The nanobody in this tutorial covers a patch of a bacterial RadC homolog, annotated as a DNA repair protein. The patch consists of largely hydrophobic strands, bordered by loops and a short acidic stretch of helix. No assay stands behind what follows: both the structures and the effects on binding are model predictions.

Target sequence: MAHQEREVFIVMYLDNQHCLLGCETLFTGTLSHTEVHPREVVKLALKHNAAAVILAHNHPSGTREISQQDKHITQRIVKALALVEVRVLDHLVVGNEVVSFAEQGLL

Starting nanobody: QVQLQESGGGLVQAGGSLRLSCAASGNTVNIIWMGWYRQAPGKEREFVAGITRSFTSYADSVKGRFTISRDNAKNTVYLQMNSLKPEDTAVYYCAAFDLSSAEEYWGQGTQVTVSS

Co-folded model of the target and the binder:
Amino acid sequence: MAHQEREVFIVMYLDNQHCLLGCETLFTGTLSHTEVHPREVVKLALKHNAAAVILAHNHPSGTREISQQDKHITQRIVKALALVEVRVLDHLVVGNEVVSFAEQGLL
Amino acid sequence: QVQLQESGGGLVQAGGSLRLSCAASGNTVNIIWMGWYRQAPGKEREFVAGITRSFTSYADSVKGRFTISRDNAKNTVYLQMNSLKPEDTAVYYCAAFDLSSAEEYWGQGTQVTVSS
């Protein structure tokens, strides 16, 4: 399964030195990306004792365009994690290539 | 499908420099993070440095001395190690995270020995 035909949304959990503590898959599906819930991101961040996270998801179509839904869920996750003092370092969108929210000024 | 090969390790005197390379091969398009870890005998593996598209990070013990970088055309990540100390002696492992499989991949490791 080297190439996914489904949308996958994951969170990488990092410590204060940004060492990878773990990764959790929050969603797998087809063409639907509205099922990521900030409360689940918060729960897993606390479970891992994380200080920071990196969000990532793919577009099975290969598009690297960041959607308004991507921006909206990212903002919600940022706000939720800020309440528990966990930073969102970036959100990576993988299509035919990787695009970074941070590089686009969206974080 | 992702294979990582480290190179560039060796013996060096304290204060010297080495540059490690980690070449990724196979289905590399979904690699979203790569990093370096090290393990000294009798100790746990520890984080050294990591890199994403837009972000680099370093363990406190190596900040200012080590630099991680990447060459996307070659799918290769580098660790430039300057001002080396005997406590940097370890096997250095490259790691990569693949989004599509949600799995970590590890290289075989390369020995770095810093003599006083």
């Amino acid at each position: 399964m080297a190439h996914q035909e489904r949308e996958v949304f994951i969170v990488m959990y990092l410590d204060n030195q940004h060492c990878l503590l773990g990764c959790e898959t929050l969603f797998t599906g087809t063409l639907s990306h509205t099922e990521v819930h900030p409360r689940e991101v918060v729960k897993l961040a606390l479970k891992h004792n994380a200080a920071a996270v990196i969000l990532a998801h793919n577009h099975p179509s290969g598009t690297r365009e960041i959607s308004q839904q991507d921006k909206h869920i990212t903002q919600r996750i940022v706000k939720a994690l800020a309440l528990v003092e966990v930073r969102v370092l970036d959100h990576l969108v993988v299509g035919n290539e990787v695009v970074s929210f941070a590089e686009q000024g969206l974080l | 499908q992702v294979q990582l090969q480290e190179s560039g390790g060796g013996l060096v005197q304290a204060g010297g420099s080495l540059r490690l390379s980690c070449a990724a091969s196979g289905n590399t398009v979904n690699i979203i993070w790569m990093g370096w870890y090290r393990q000294a005998p009798g100790k746990e593996r520890e984080f050294v440095a990591g890199i994403t598209r837009s972000f680099t990070s370093y363990a406190d013990s190596v900040k200012g001395r080590f630099t991680i970088s990447r060459d996307n055309a070659k799918n290769t990540v580098y660790l430039q190690m300057n001002s080396l100390k005997p406590e940097d002696t370890a096997v250095y492992y490259c790691a990569a995270f693949d989004l599509s499989s949600a799995e970590e991949y590890w290289g075989q490791g390369t020995q770095v020995t810093v003599s006083s």

Numbering runs sequentially along each chain, without an antibody scheme. Mutations always belong to the binder and are made on the working design, the best so far.

What does V29→I + S100→R + S101→T do to CDR1 and CDR3? Predicted binding is essentially unchanged. I29 settles against target N96 and R100 forms a salt bridge with target E5, while position 101 stays unengaged. These added contacts bring no clear gain, so the starting sequence remains the working design.

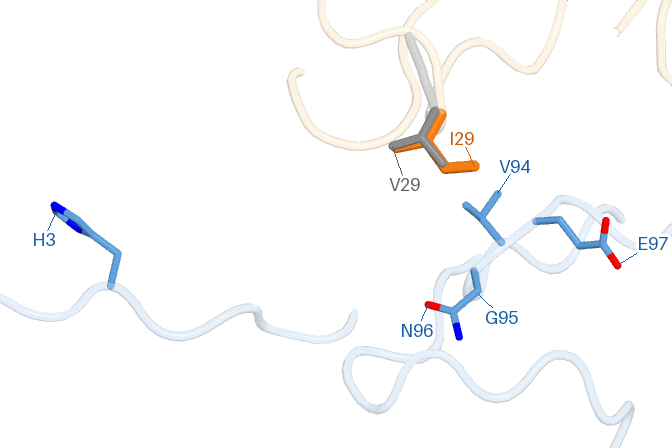
V29→I near target V94, G95 and N96, with the old side chain gray, the new one orange and the target blue. Throughout, dashed lines are the polar contacts of just the one model drawn; some don't hold up in repeat predictions, and the text doesn't count them.

How does M34→T + S54→V + E103→R + E104→D, spanning all three CDRs, compare? It is predicted to weaken binding. The model cannot place this design reliably, but valine cannot make the hydrogen bond from S54 to target D90, and the shorter D104 may fall short of target L20.

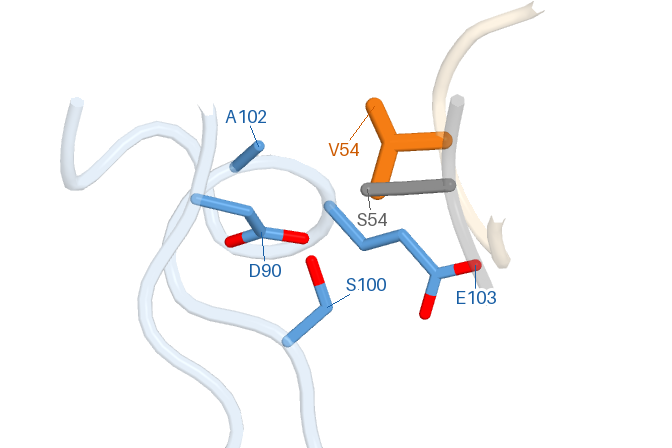
S54→V near target D90, A102 and E103.

What about R53→K + Y58→N, both in CDR2? This design is predicted to bind more tightly and becomes the working design. Lysine keeps the salt bridge to target E103, though it loses arginine's hydrogen bond to the backbone of target V98. N58, like the tyrosine, only grazes target Q17. Binder V29 and D60 gain contacts with target N96 and Q17, perhaps reflecting a better overall fit.

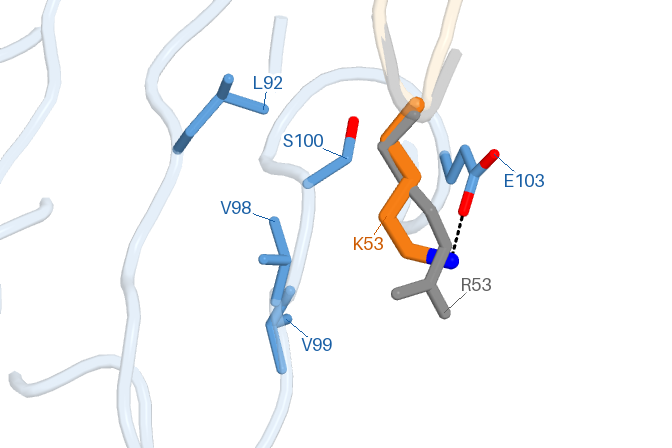
R53→K beside target V98, S100 and E103.

Is N30→T + F55→Y + E104→N, one mutation per CDR, an improvement? It is inferior by the score. T30 rests on target V94, but Y55 keeps only target L89, losing phenylalanine's contact with target I54. Position 104 gives up its faint touch on target L20.

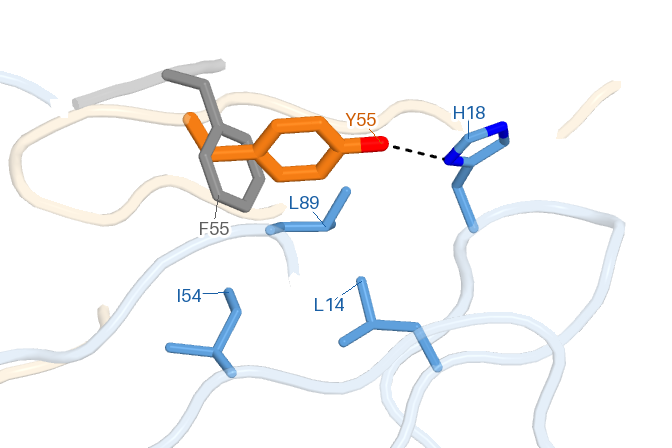
F55→Y near target H18, I54 and L89.

Where does I31→P + S54→D + A59→P lead? It is predicted to impair binding severely, and no dependable structure emerges. Aspartate at CDR2 position 54 would face the like charge of target D90, and the prolines may distort CDR1 and CDR2.

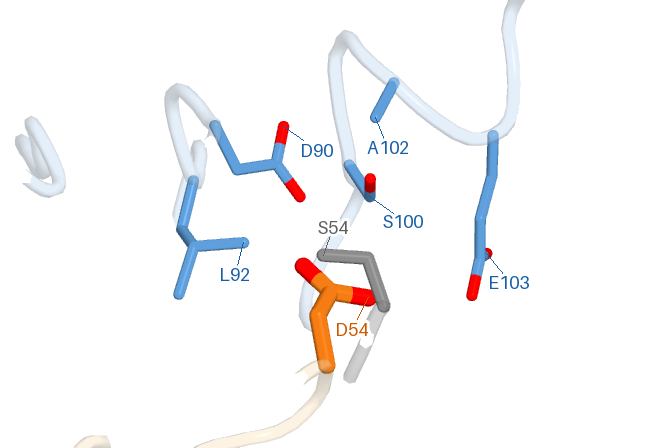
S54→D near target D90 and E103.

Consider K53→L + S54→Q + A59→G in CDR2 + Y105→D in CDR3: what follows? The design is far less likely to bind, by the model, which leaves its position uncertain. Leucine cannot pair with target E103 as lysine does, a plausible cost, although four simultaneous mutations obscure the cause.

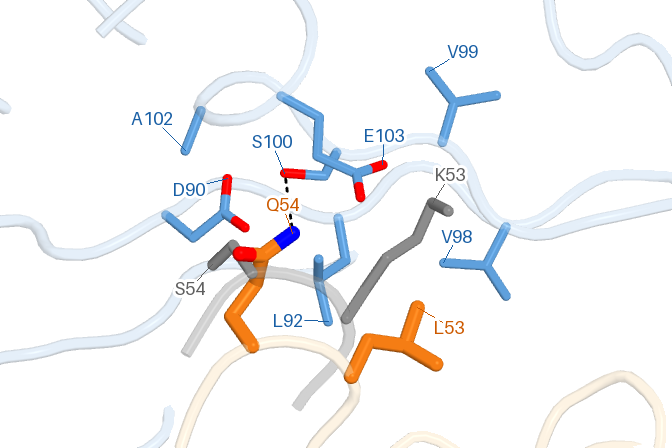
K53→L + S54→Q near target D90, V98 and E103.

How does N30→S in CDR1 + K53→R + S54→V + F55→G in CDR2 fare? It is predicted to bind much more weakly, with no trustworthy placement. Glycine removes the ring that lay against target I54 and L89, and valine removes the hydroxyl that bonded to target D90.

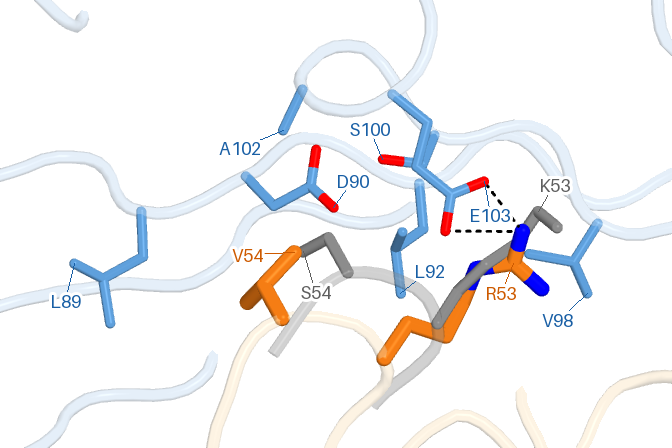
K53→R + S54→V near target L89, D90 and E103.

And K53→R + F55→K in CDR2 + S101→W in CDR3? This design is far inferior by the score, and its arrangement on the target is unresolved. Lysine probably suits the hydrophobic surface at target L89 poorly, and tryptophan adds bulk where serine made no lasting contact.

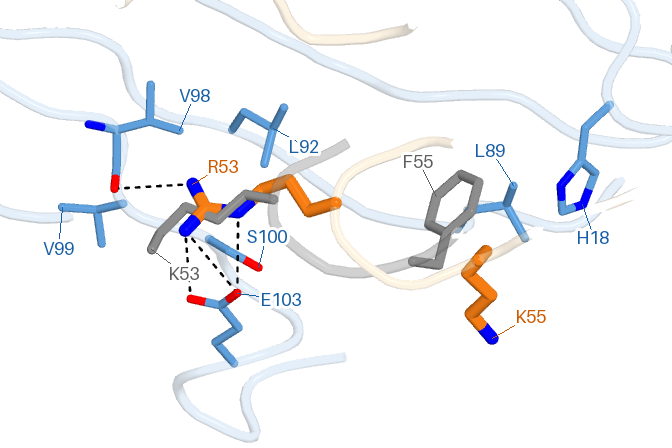
K53→R + F55→K near target H18, L89 and E103.

What comes of M34→T + S57→G + S100→I, one in each CDR? The combination is predicted to strengthen binding and becomes the working design. I100 packs against target V8 and N58, where serine only brushed V8, so extra hydrophobic burial may help. G57 eases away from target H18, and position 34 stays out of contact.

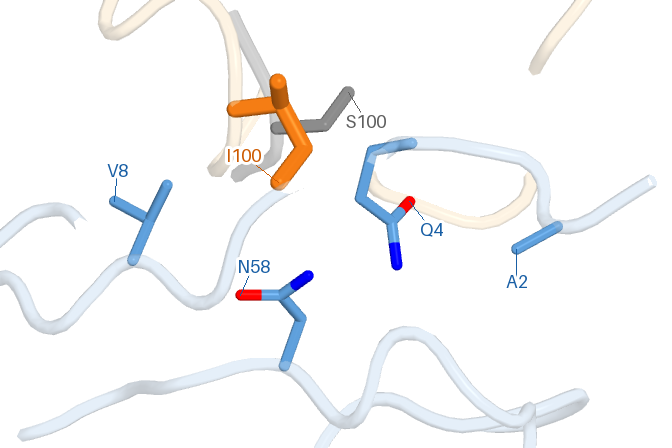
S100→I near target V8 and N58.

Does K53→R + F55→Y in CDR2 + I100→T + A102→E in CDR3 help? It is predicted to weaken binding greatly. R53, Y55 and E102 add hydrogen bonds to target V98, L89 and T25, respectively. However, T100 loses target V8, binder F47 leaves target H18, and binder D60 loses its bond to target Q17. Those losses may outweigh the gains.

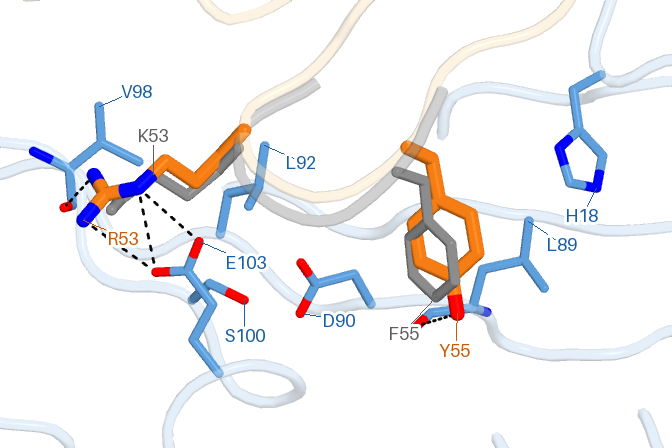
K53→R + F55→Y near target L89, V98 and E103.

What happens with I32→L in CDR1 + K53→F in CDR2? By the model, binding becomes much less likely. Phenylalanine lies against target L92 and V98 but forfeits the salt bridge to target E103. L32 trades target M12 for V94, and binder L99 loses target A56, H57 and N58, suggesting that CDR3 is displaced too.

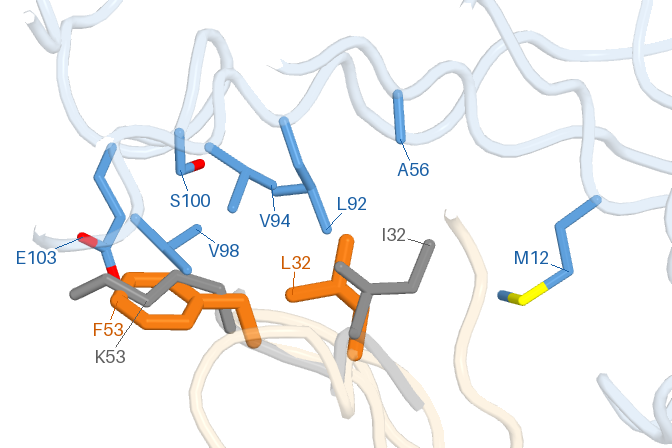
I32→L + K53→F near target M12, L92 and E103.

What if K53→R + G57→S + N58→Y + I100→S restores four starting residues? The result is predicted to bind more weakly. R53 regains its backbone bond to target V98 and S57 its contact with target H18, but S100 gives up isoleucine's packing, and binder F47 and D60 loosen from target H18 and Q17. Only T34 now differs from the start, so it seems insufficient to explain the earlier gains.

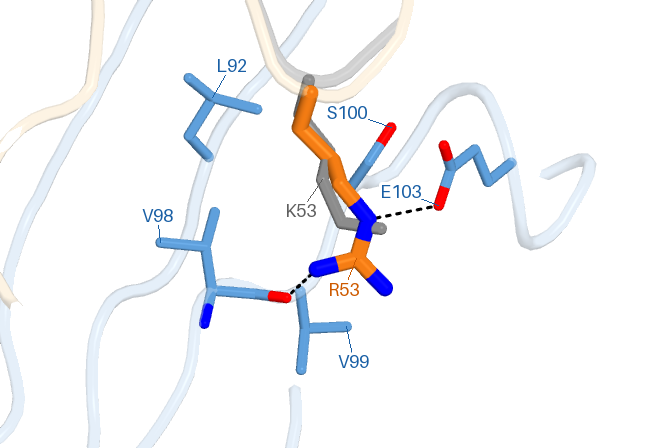
K53→R beside target V98 and E103.

How about W33→L in CDR1 + S54→V in CDR2? The pair is predicted to impair binding sharply. Leucine still reaches target M12 and L20, with a smaller surface than tryptophan. Valine touches target E103 but leaves target D90 without its hydrogen bond, and binder D60 loses its bond to target Q17. Either mutation could be responsible.

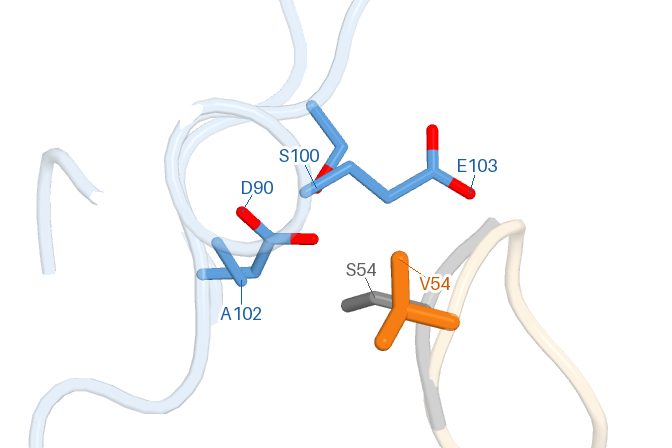
S54→V near target D90 and E103.

What is the effect of W33→A in CDR1 + L99→F in CDR3? The design is far inferior by the score and cannot be positioned with confidence. Alanine strips away the ring covering target M12 and L20, while phenylalanine may crowd leucine's niche among target I10, A56, H57, N58 and V94.

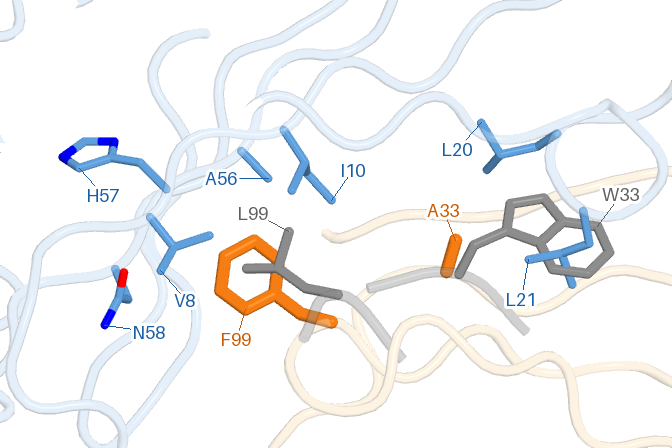
L99→F + W33→A near target I10, L20, A56 and H57.

How does S54→Q + F55→Y in CDR2 + A102→Q + E104→N in CDR3 perform? It is predicted to improve binding and becomes the working design. Q54 gives up the bond to target D90 and lies against target A102 and E103, while Y55 bonds to the backbone of target L89. Q102 reaches beyond alanine to pack against target I10 and C23 and bond to target T25. N104 still only skims target L20, and binder W33 and N58 gain bonds to the backbone of target H18 and Q17. Q54, Y55 and N104 all appeared in losing designs, so their value may depend on the combination.

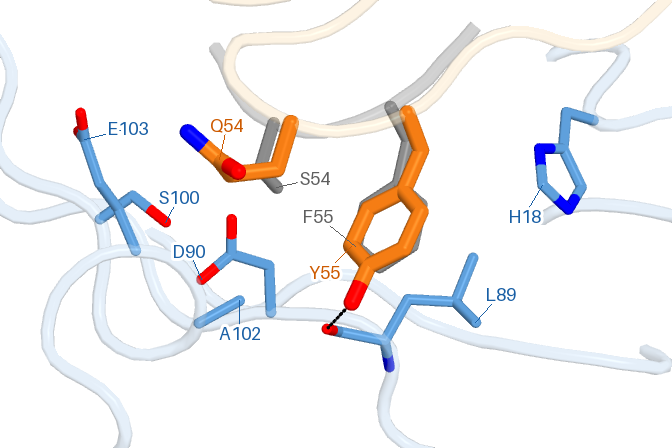
F55→Y + S54→Q near target L89, A102 and E103.

What about W33→S in CDR1 + K53→R + Q54→G + G57→S in CDR2? Predicted binding is much weaker. S33 loses tryptophan's hold on target H18 and L20, G54 makes no stable contact, and binder I32 slips off target M12 and L92. New bonds from R53 and S57 to the target backbone apparently cannot compensate.

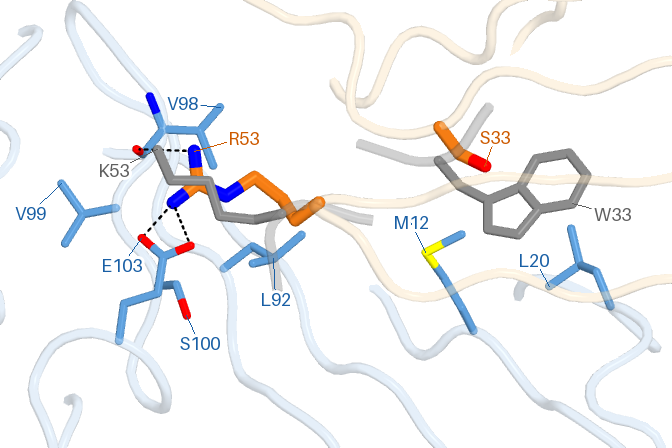
K53→R + W33→S near target M12, L20, V98 and E103.

Where does I32→T + Y55→G + G57→L + L99→H, across all three CDRs, leave things? The model finds it far less likely to bind and offers no reliable complex. Threonine and histidine bring polar groups to hydrophobic sites at target M12 and I10, and glycine removes the ring on target L89, any of which could be costly.

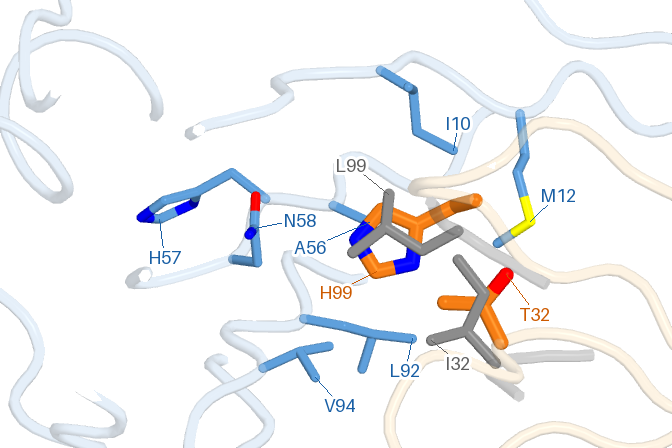
L99→H + I32→T, laid over the working design's pose, near target I10, M12 and L92.

The best design overall therefore carries M34→T + R53→K + S54→Q + F55→Y + S57→G + Y58→N + S100→I + A102→Q + E104→N. It is far superior to the start by the score, and the model is confident of its interface.

Final nanobody: QVQLQESGGGLVQAGGSLRLSCAASGNTVNIIWTGWYRQAPGKEREFVAGITKQYTGNADSVKGRFTISRDNAKNTVYLQMNSLKPEDTAVYYCAAFDLISQENYWGQGTQVTVSS

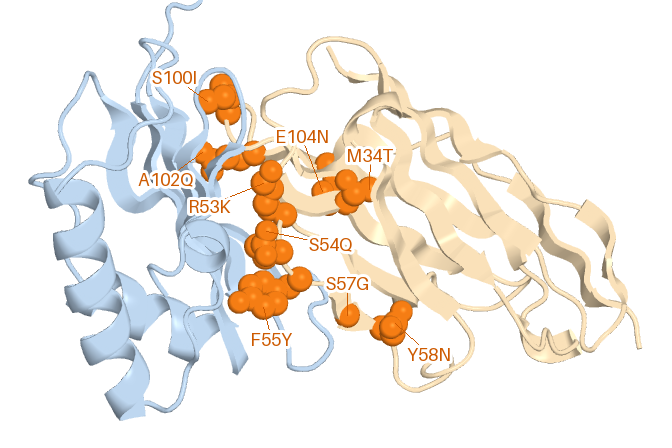
The whole final complex, with the target pale blue, the binder pale orange and side chains that differ from the start as orange spheres.

What, then, does this target want? The predictions favor a hydrophobic center, with binder I32 on target M12 and L92, W33 on target L20, F97 across target I10, M12 and C23, and L99 beside target A56 and H57. Framework F47 covers the target loop from Q17 to C19, whose polar groups also bond to binder W33, T56, N58 and D60.

Around that center, they favor a positive charge at binder position 53 facing target E103, with lysine in every improved design, and an aromatic ring at 55 against target L89. The best design adds isoleucine at 100 and glutamines at 54 and 102, which reach the target's helix and T25, respectively.

The predictions argue against replacing binder I32, W33 or L99, removing the charge at 53 or the ring at 55, and putting valine, aspartate or glycine at 54. Because the mutations came in groups, these preferences are inferences, and an added hydrogen bond or salt bridge is no guarantee of better predicted binding.